User: How does this starting antibody Fv sit on its target, a YggU-like protein from Sordariales?

Target: MSTQRALWFVASKASKKPSPQGTQGGTIYIHCHVKPGASKNREGVTSITDEAVEICVAAQAKEGEANKAVVKVLSEALNLPKSNLEITQGLKSRAKTIAVAAPGSWVGGSGGEAECLERVKTHLNKATEA

Starting design: VH: EVQLVESGGGLIQPGGSLRLSCVVSGFTVSDSKMSWIRQAPGKGLEWVSVIFRIGITHYADSVKGRFTISRDSSQNTLYLQMNSLRAEDTAVYYCARRDEDGTAWGQGTLVTVSS VL: DIQMTQSPSPLSASVGDRVTITCQASQDAYDELNWYQQKPGKAPKLLIHDASSLAAGVPSRFSGSGSGTDFTFTISSLQPEDIATYYCQQLYAFPTTFGGGTKVEIK

This is the structural model for those sequences.
Amino acid sequence: MSTQRALWFVASKASKKPSPQGTQGGTIYIHCHVKPGASKNREGVTSITDEAVEICVAAQAKEGEANKAVVKVLSEALNLPKSNLEITQGLKSRAKTIAVAAPGSWVGGSGGEAECLERVKTHLNKATEA
Amino acid sequence: EVQLVESGGGLIQPGGSLRLSCVVSGFTVSDSKMSWIRQAPGKGLEWVSVIFRIGITHYADSVKGRFTISRDSSQNTLYLQMNSLRAEDTAVYYCARRDEDGTAWGQGTLVTVSS
Amino acid sequence: DIQMTQSPSPLSASVGDRVTITCQASQDAYDELNWYQQKPGKAPKLLIHDASSLAAGVPSRFSGSGSGTDFTFTISSLQPEDIATYYCQQLYAFPTTFGGGTKVEIK
Repeated sequence: MSTQRALWFVASKASKKPSPQGTQGGTIYIHCHVKPGASKNREGVTSITDEAVEICVAAQAKEGEANKAVVKVLSEALNLPKSNLEITQGLKSRAKTIAVAAPGSWVGGSGGEAECLERVKTHLNKATEA
Repeated sequence: EVQLVESGGGLIQPGGSLRLSCVVSGFTVSDSKMSWIRQAPGKGLEWVSVIFRIGITHYADSVKGRFTISRDSSQNTLYLQMNSLRAEDTAVYYCARRDEDGTAWGQGTLVTVSS
Repeated sequence: DIQMTQSPSPLSASVGDRVTITCQASQDAYDELNWYQQKPGKAPKLLIHDASSLAAGVPSRFSGSGSGTDFTFTISSLQPEDIATYYCQQLYAFPTTFGGGTKVEIK
């Protein structure tokens, strides 16, 4: 069965060294389908399915500009710095996986993974309404 | 100028441990996707491990659970901790910086695992 | 895992010949494929990135083409200094696997 999930979370196993900000709680993964070559005023998250987050960007697919635009769109949608995001799969594909370093405040408390994923869904759904 | 210099290779007995270092210059080690690739004598290239800018790691199945990739930004150095070494781990180990338009390689350090 | 099948291996050719090396991926790698040249005792050198883009400073006799599962590397006119082993690597999925290599020799 090759079912792709749009969102998932992997808890940090090796976060044993203290940092000035405390321990990161884990990594959020977002599977995206990217449509390049849209107008600038159409850039954004266009829909969310169980399998993928659909994103439009103005940049052309054959250069690194589309990747920068995807990171920018998701950074703005999630209200997280671009430095928290990195494309980990599909660098040259319209089907991309973006890893997000989850802020400790998103993962803290008893809800952990479920609360973090619900926060992500809330941010992304709000971005589609803009 | 981008430079990558590996060190820490040598002769070790099976079951032993080594830590490889890759000192980089011309960029900050934590700002790039960094990899270890190895090549057994007379053989082809084999990807070993990667660490992404945000700290995510992946490993080849042949080294999972035995090898650990890490980095230290204050020393601008990438590491590979190799435990429970086996004869088949004998290789030249290269560190590499991966970016969207290229890969820069170090010159490698030889690890020999022999009784 | 994506398996990379590289052929031929080895390859013998004369100076001036057109040399063609192929890599076949077991799954779609899109255009996320690099070609490297390695001379004995040296680190690999990037020649082609993203299936077809020539790396900086690389002579134009080297080229790459293909996408998806079928990739081709070409030396349009083999020169004596091109004697080396050539590798492909897919970069789409971890593990980012290499082809088995093609040692190019002079007849």

Advisor: All structures and binding outcomes here are computed predictions, not experimental measurements. Antibody residues carry H: (heavy) or L: (light), target residues have no prefix, and numbering runs sequentially along each chain.

CDR-H2 lies along a target strand. H:Phe52 rests on Glu86 and Thr88, and H:Arg53 hydrogen-bonds to the backbone of Ser83 and Leu85. The backbones of H:Arg53 and H:Ile54 bond to Glu86, while H:Ile56 leans on Thr27 and Tyr29. From CDR-H3, H:Glu100 bonds to Asn67.

The light chain covers the loop after that strand. L:Glu32 bonds to the backbone of Leu91 and Lys92, L:Asp50 forms a salt bridge with Lys92, L:Tyr30 meets Ser93, and L:Tyr92 lies against Gln89 and Gly90. This design is the initial template, the running best on which each trial builds.

User: What does the substitution H:p.Phe52Gln do?

Advisor: It underperforms the template by a wide margin in silico. A flexible amide replaces the ring that covers Glu86 and Thr88, and the variant has no reliably predicted placement. The strand probably needs a broad surface resting against it.

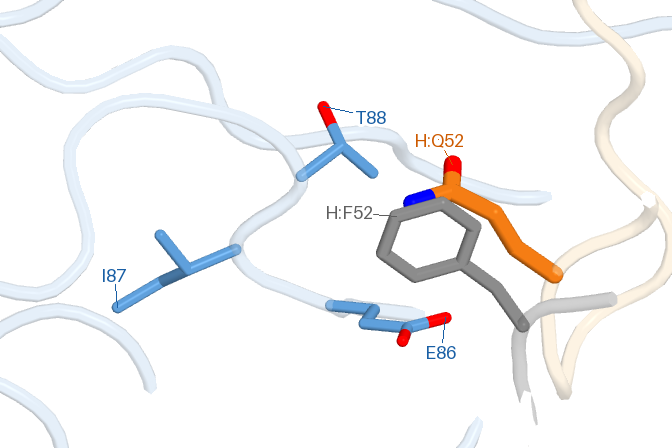
H:p.Phe52Gln beside Glu86, Ile87 and Thr88, with the old side chain gray, the new one orange and target residues blue. Throughout, dashed lines are the polar contacts of just the one model drawn; the text follows the consensus of the predictions, so the two can differ.

User: And H:p.Arg53His/L:p.Asp31Ser?

Advisor: The pair underperforms heavily in silico, and its position on the target is uncertain. Histidine may be too short for arginine's bonds to Ser83 and Leu85. L:Asp31 only grazes Lys92, but this trial cannot separate the substitutions.

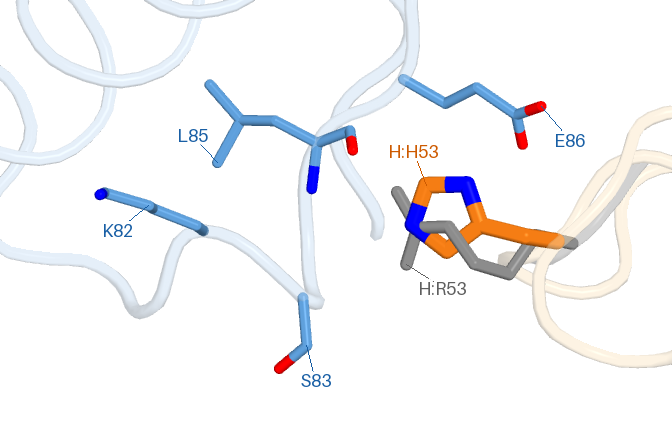
H:p.Arg53His near target Lys82, Ser83, Leu85 and Glu86.

User: How does H:p.Asp101Glu fare?

Advisor: It roughly matches the template in silico and is not kept. Neither acid makes lasting contact with the target from this CDR-H3 position, so the extra length seems immaterial here.

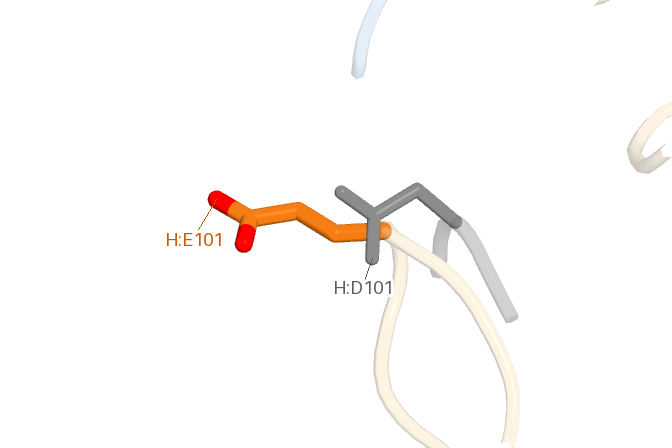
H:p.Asp101Glu, with no target residue near enough to draw.

User: What about H:p.Asp99Asn?

Advisor: In silico it comes out about level, so the template stays. Neither the aspartate nor its neutral amide counterpart steadily engages the target, suggesting that this charge matters little.

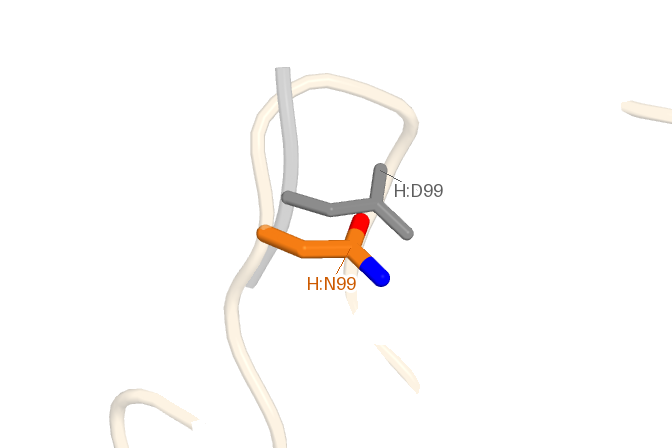
H:p.Asp99Asn, with no target residue within drawing range.

User: What happens with L:p.Tyr30Trp/L:p.Tyr92Ile?

Advisor: This variant greatly underperforms in silico. The tyrosines sit against Ser93 and against Gln89 and Gly90, respectively, while their replacements yield no trustworthy arrangement. The larger indole may crowd the loop, or branched isoleucine may cover it poorly.

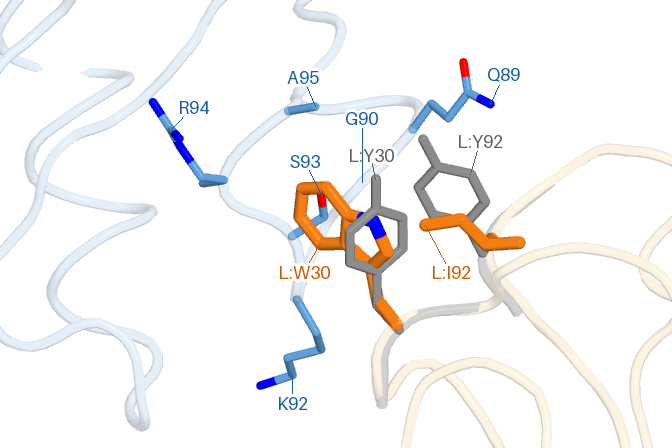
L:p.Tyr30Trp/L:p.Tyr92Ile laid onto the template's pose, near target Gln89, Gly90, Ser93 and Ala95.

User: And H:p.Arg53Lys/L:p.Asp50Phe?

Advisor: It underperforms severely in silico, with no dependable binding geometry. Lysine keeps the charge but lacks arginine's branched set of hydrogen-bond donors for Ser83 and Leu85. Phenylalanine cannot form the salt bridge with Lys92. Either loss could be responsible.

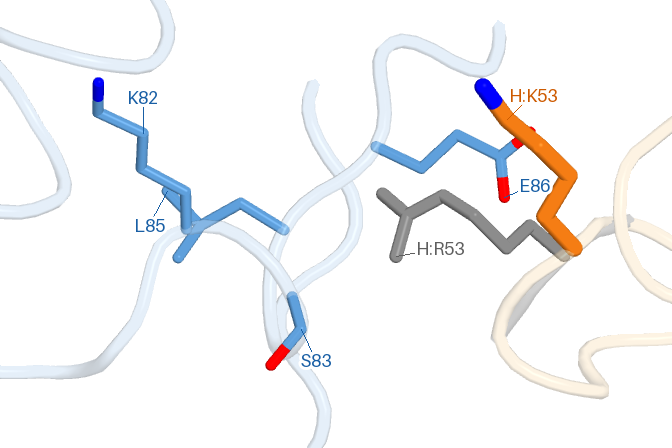
H:p.Arg53Lys beside target Lys82, Ser83, Leu85 and Glu86.

User: What comes of H:p.Lys33Ala/L:p.Asp31Glu?

Advisor: It outperforms the template in silico, and both substitutions carry forward. H:Lys33 skims Glu86 and Ile87, whereas alanine skims only Glu86. Either acid at L:31 just brushes Lys92.

The gains appear elsewhere: H:Arg53 settles against Glu86, H:Arg98 against Leu91, and H:Glu100 against Lys92. Removing the long lysine may let neighboring loops sit closer, although neither substitution can be credited alone.

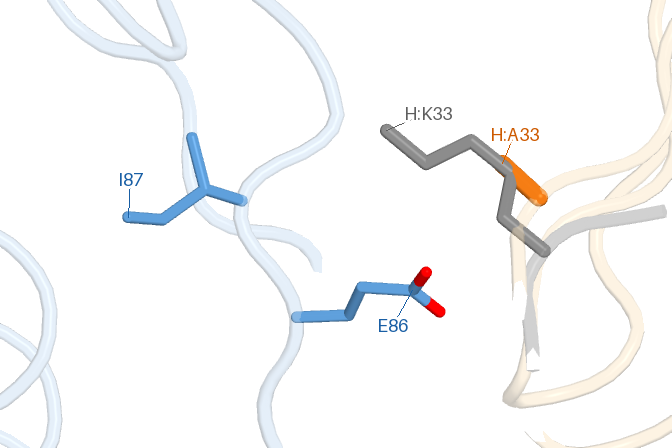
H:p.Lys33Ala next to target Glu86 and Ile87.

User: How does L:p.Glu32Asp compare with this new template?

Advisor: It underperforms in silico and is dropped. In the template, glutamate lies along Gly90 through Ser93 and bonds to the backbone of Leu91, Lys92 and Ser93. Aspartate holds only Lys92, and L:Tyr92 also loses its packing against Ala95. Since the charge is unchanged, reach is the likely issue.

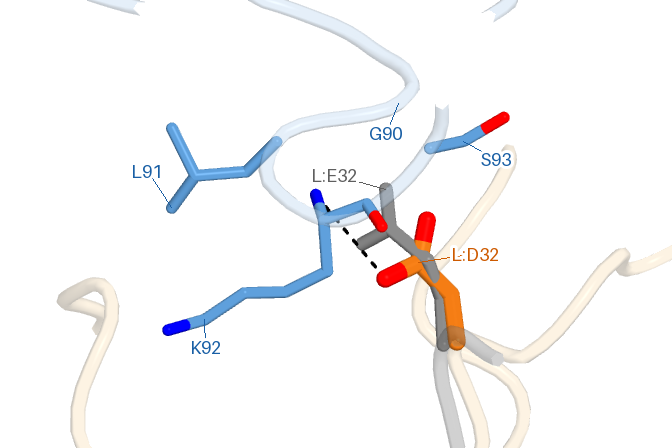
L:p.Glu32Asp at target Gly90, Leu91, Lys92 and Ser93.

User: What about L:p.Tyr30Phe/L:p.Tyr92Ala?

Advisor: In silico the pair underperforms by a large margin and cannot be placed with confidence. The template's L:Tyr30 touches Ser93 and Ala95, while L:Tyr92 spans Gln89, Gly90, Ser93 and Ala95 and bonds to the Ala95 backbone. Phenylalanine removes only a hydroxyl, but alanine removes the ring too, making it the likelier, though unproven, cause.

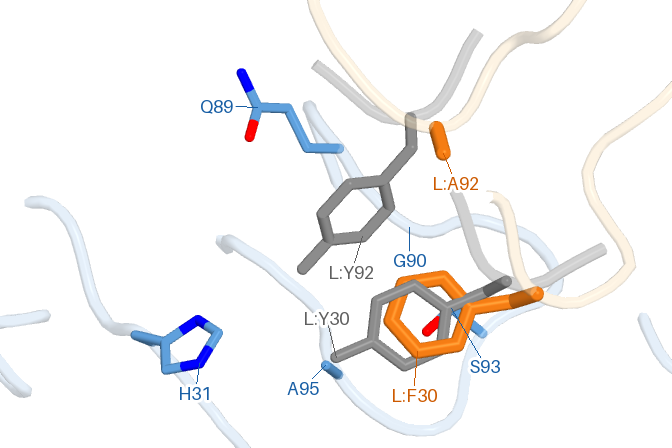
L:p.Tyr30Phe/L:p.Tyr92Ala among target His31, Gln89, Gly90, Ser93 and Ala95.

User: And L:p.Tyr92Asn by itself?

Advisor: It underperforms sharply in silico, leaving no credible pose. This trial isolates the position. Asparagine can form hydrogen bonds, but it is probably too small to cover Gln89 and Gly90 while reaching Ala95 as tyrosine does.

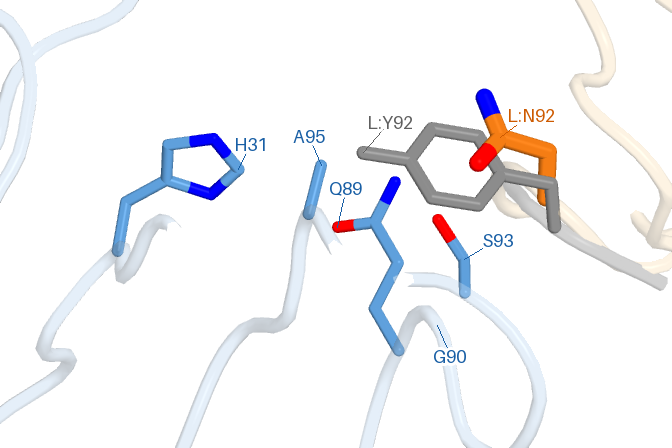
L:p.Tyr92Asn laid onto the template's pose, near target His31, Gln89, Gly90, Ser93 and Ala95.

User: What does H:p.Arg53Glu do?

Advisor: The charge reversal greatly underperforms in silico, and its docking is unresolved. Arginine can donate hydrogen bonds to the backbone carbonyls of Ser83 and Leu85 while lying against acidic Glu86. Glutamate cannot donate those bonds and may repel Glu86.

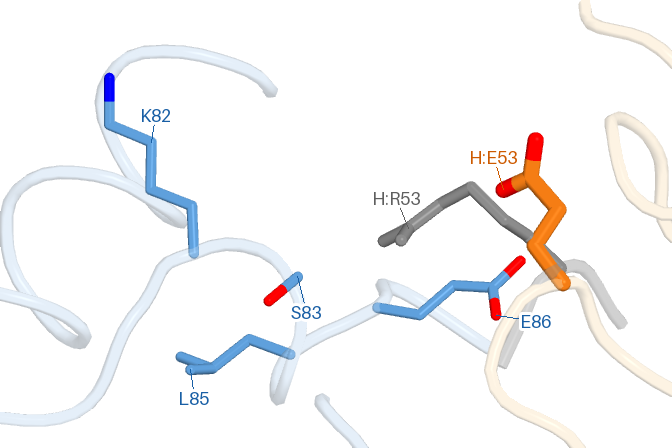
H:p.Arg53Glu facing target Lys82, Ser83, Leu85 and Glu86.

User: How does H:p.Asp101Glu fare on the current template?

Advisor: Here it outperforms in silico and joins the template. Aspartate has no lasting target contact, whereas glutamate just reaches Lys92, and H:Glu100 stops packing against that lysine. A longer acid near the positive charge may help, but so faint a contact does not fully explain the gain. The same substitution is neutral in the starting design, so its effect appears to depend on its surroundings.

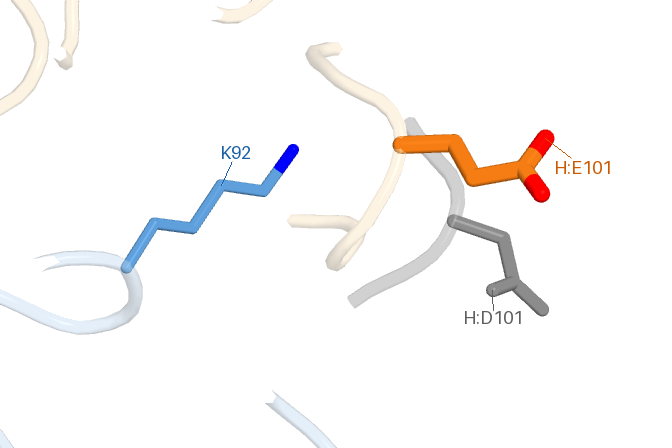
H:p.Asp101Glu near target Lys92.

User: What happens with H:p.Arg53Lys/L:p.Tyr92Ser?

Advisor: It underperforms the template heavily in silico, with no reliable fit. L:Tyr92 now also bonds to Gln89 and, backbone to backbone, to Gly90. Serine probably cannot replace the ring's coverage, and lysine may not reproduce arginine's bonds to Ser83 and Leu85. Their separate effects are unknown.

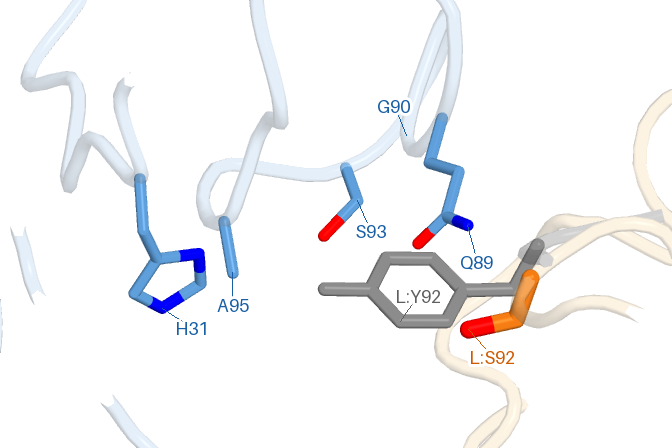
L:p.Tyr92Ser beside target His31, Gln89, Gly90, Ser93 and Ala95.

User: And H:p.Phe52Tyr/L:p.Glu32Asn?

Advisor: In silico it underperforms by a long way. H:Tyr52 still rests on Glu86 and Thr88 and adds a bond to the Thr88 backbone. L:Asn32, however, bonds only to the Gly90 backbone, giving up glutamate's hold on Leu91 through Ser93.

Other contacts shift too. H:His58 gains a bond to Tyr29, L:Glu31 gains one to Ser93, and H:Arg98 switches from the backbone of Ile87 to that of Thr88. H:Arg53 loses its Ser83 bond and Glu86 packing. The new bonds apparently do not offset the losses, though neither substitution is tested alone.

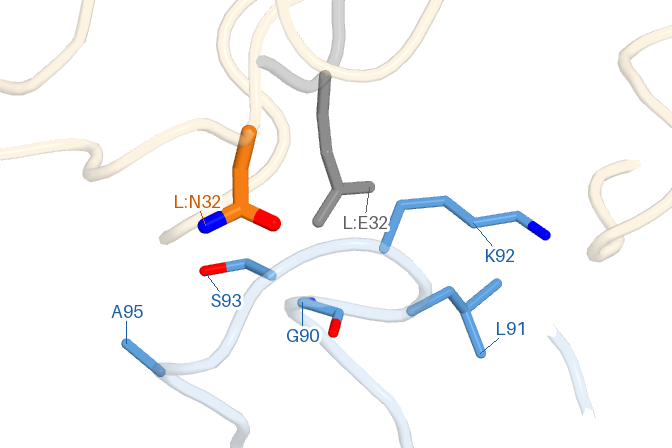
L:p.Glu32Asn at target Gly90, Leu91, Lys92, Ser93 and Ala95.

User: Which design is best overall?

Advisor: The one carrying H:p.Lys33Ala/H:p.Asp101Glu/L:p.Asp31Glu. It far outperforms the starting design in silico, and its interface is predicted with confidence.

Final design: VH: EVQLVESGGGLIQPGGSLRLSCVVSGFTVSDSAMSWIRQAPGKGLEWVSVIFRIGITHYADSVKGRFTISRDSSQNTLYLQMNSLRAEDTAVYYCARRDEEGTAWGQGTLVTVSS VL: DIQMTQSPSPLSASVGDRVTITCQASQDAYEELNWYQQKPGKAPKLLIHDASSLAAGVPSRFSGSGSGTDFTFTISSLQPEDIATYYCQQLYAFPTTFGGGTKVEIK

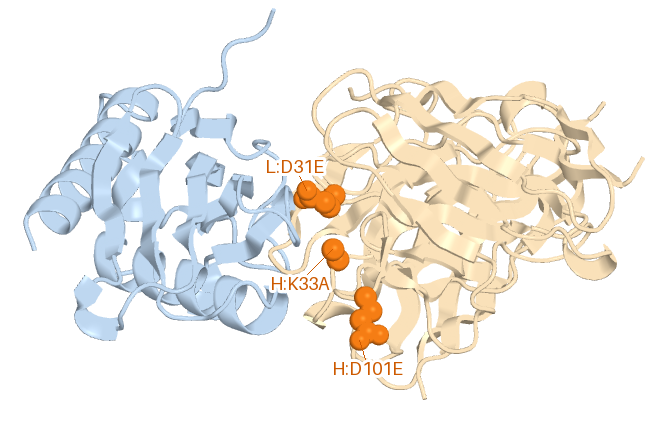
The whole final complex, with the target pale blue, the binder pale orange and side chains that differ from the start as orange spheres.

User: What does this target want from a binder?

Advisor: The predictions favor holding both the Leu85 to Gln89 strand and the loop after it. Along the strand, they favor a phenyl ring at H:52 and arginine at H:53 to bond with exposed backbone, supported by H:Ile54 and H:Arg98. At the loop, they favor glutamate's reach at L:32 and tyrosine's broad ring at L:92. Acids around Lys92, including L:Asp50 and H:Glu101, also seem to suit the site.

The predicted gains come from the rim: a small residue at H:33 together with glutamate at L:31, then glutamate at H:101. The predictions argue against trading the rings at H:52 or L:92 for smaller polar groups, reversing the charge at H:53, or shortening the acid at L:32.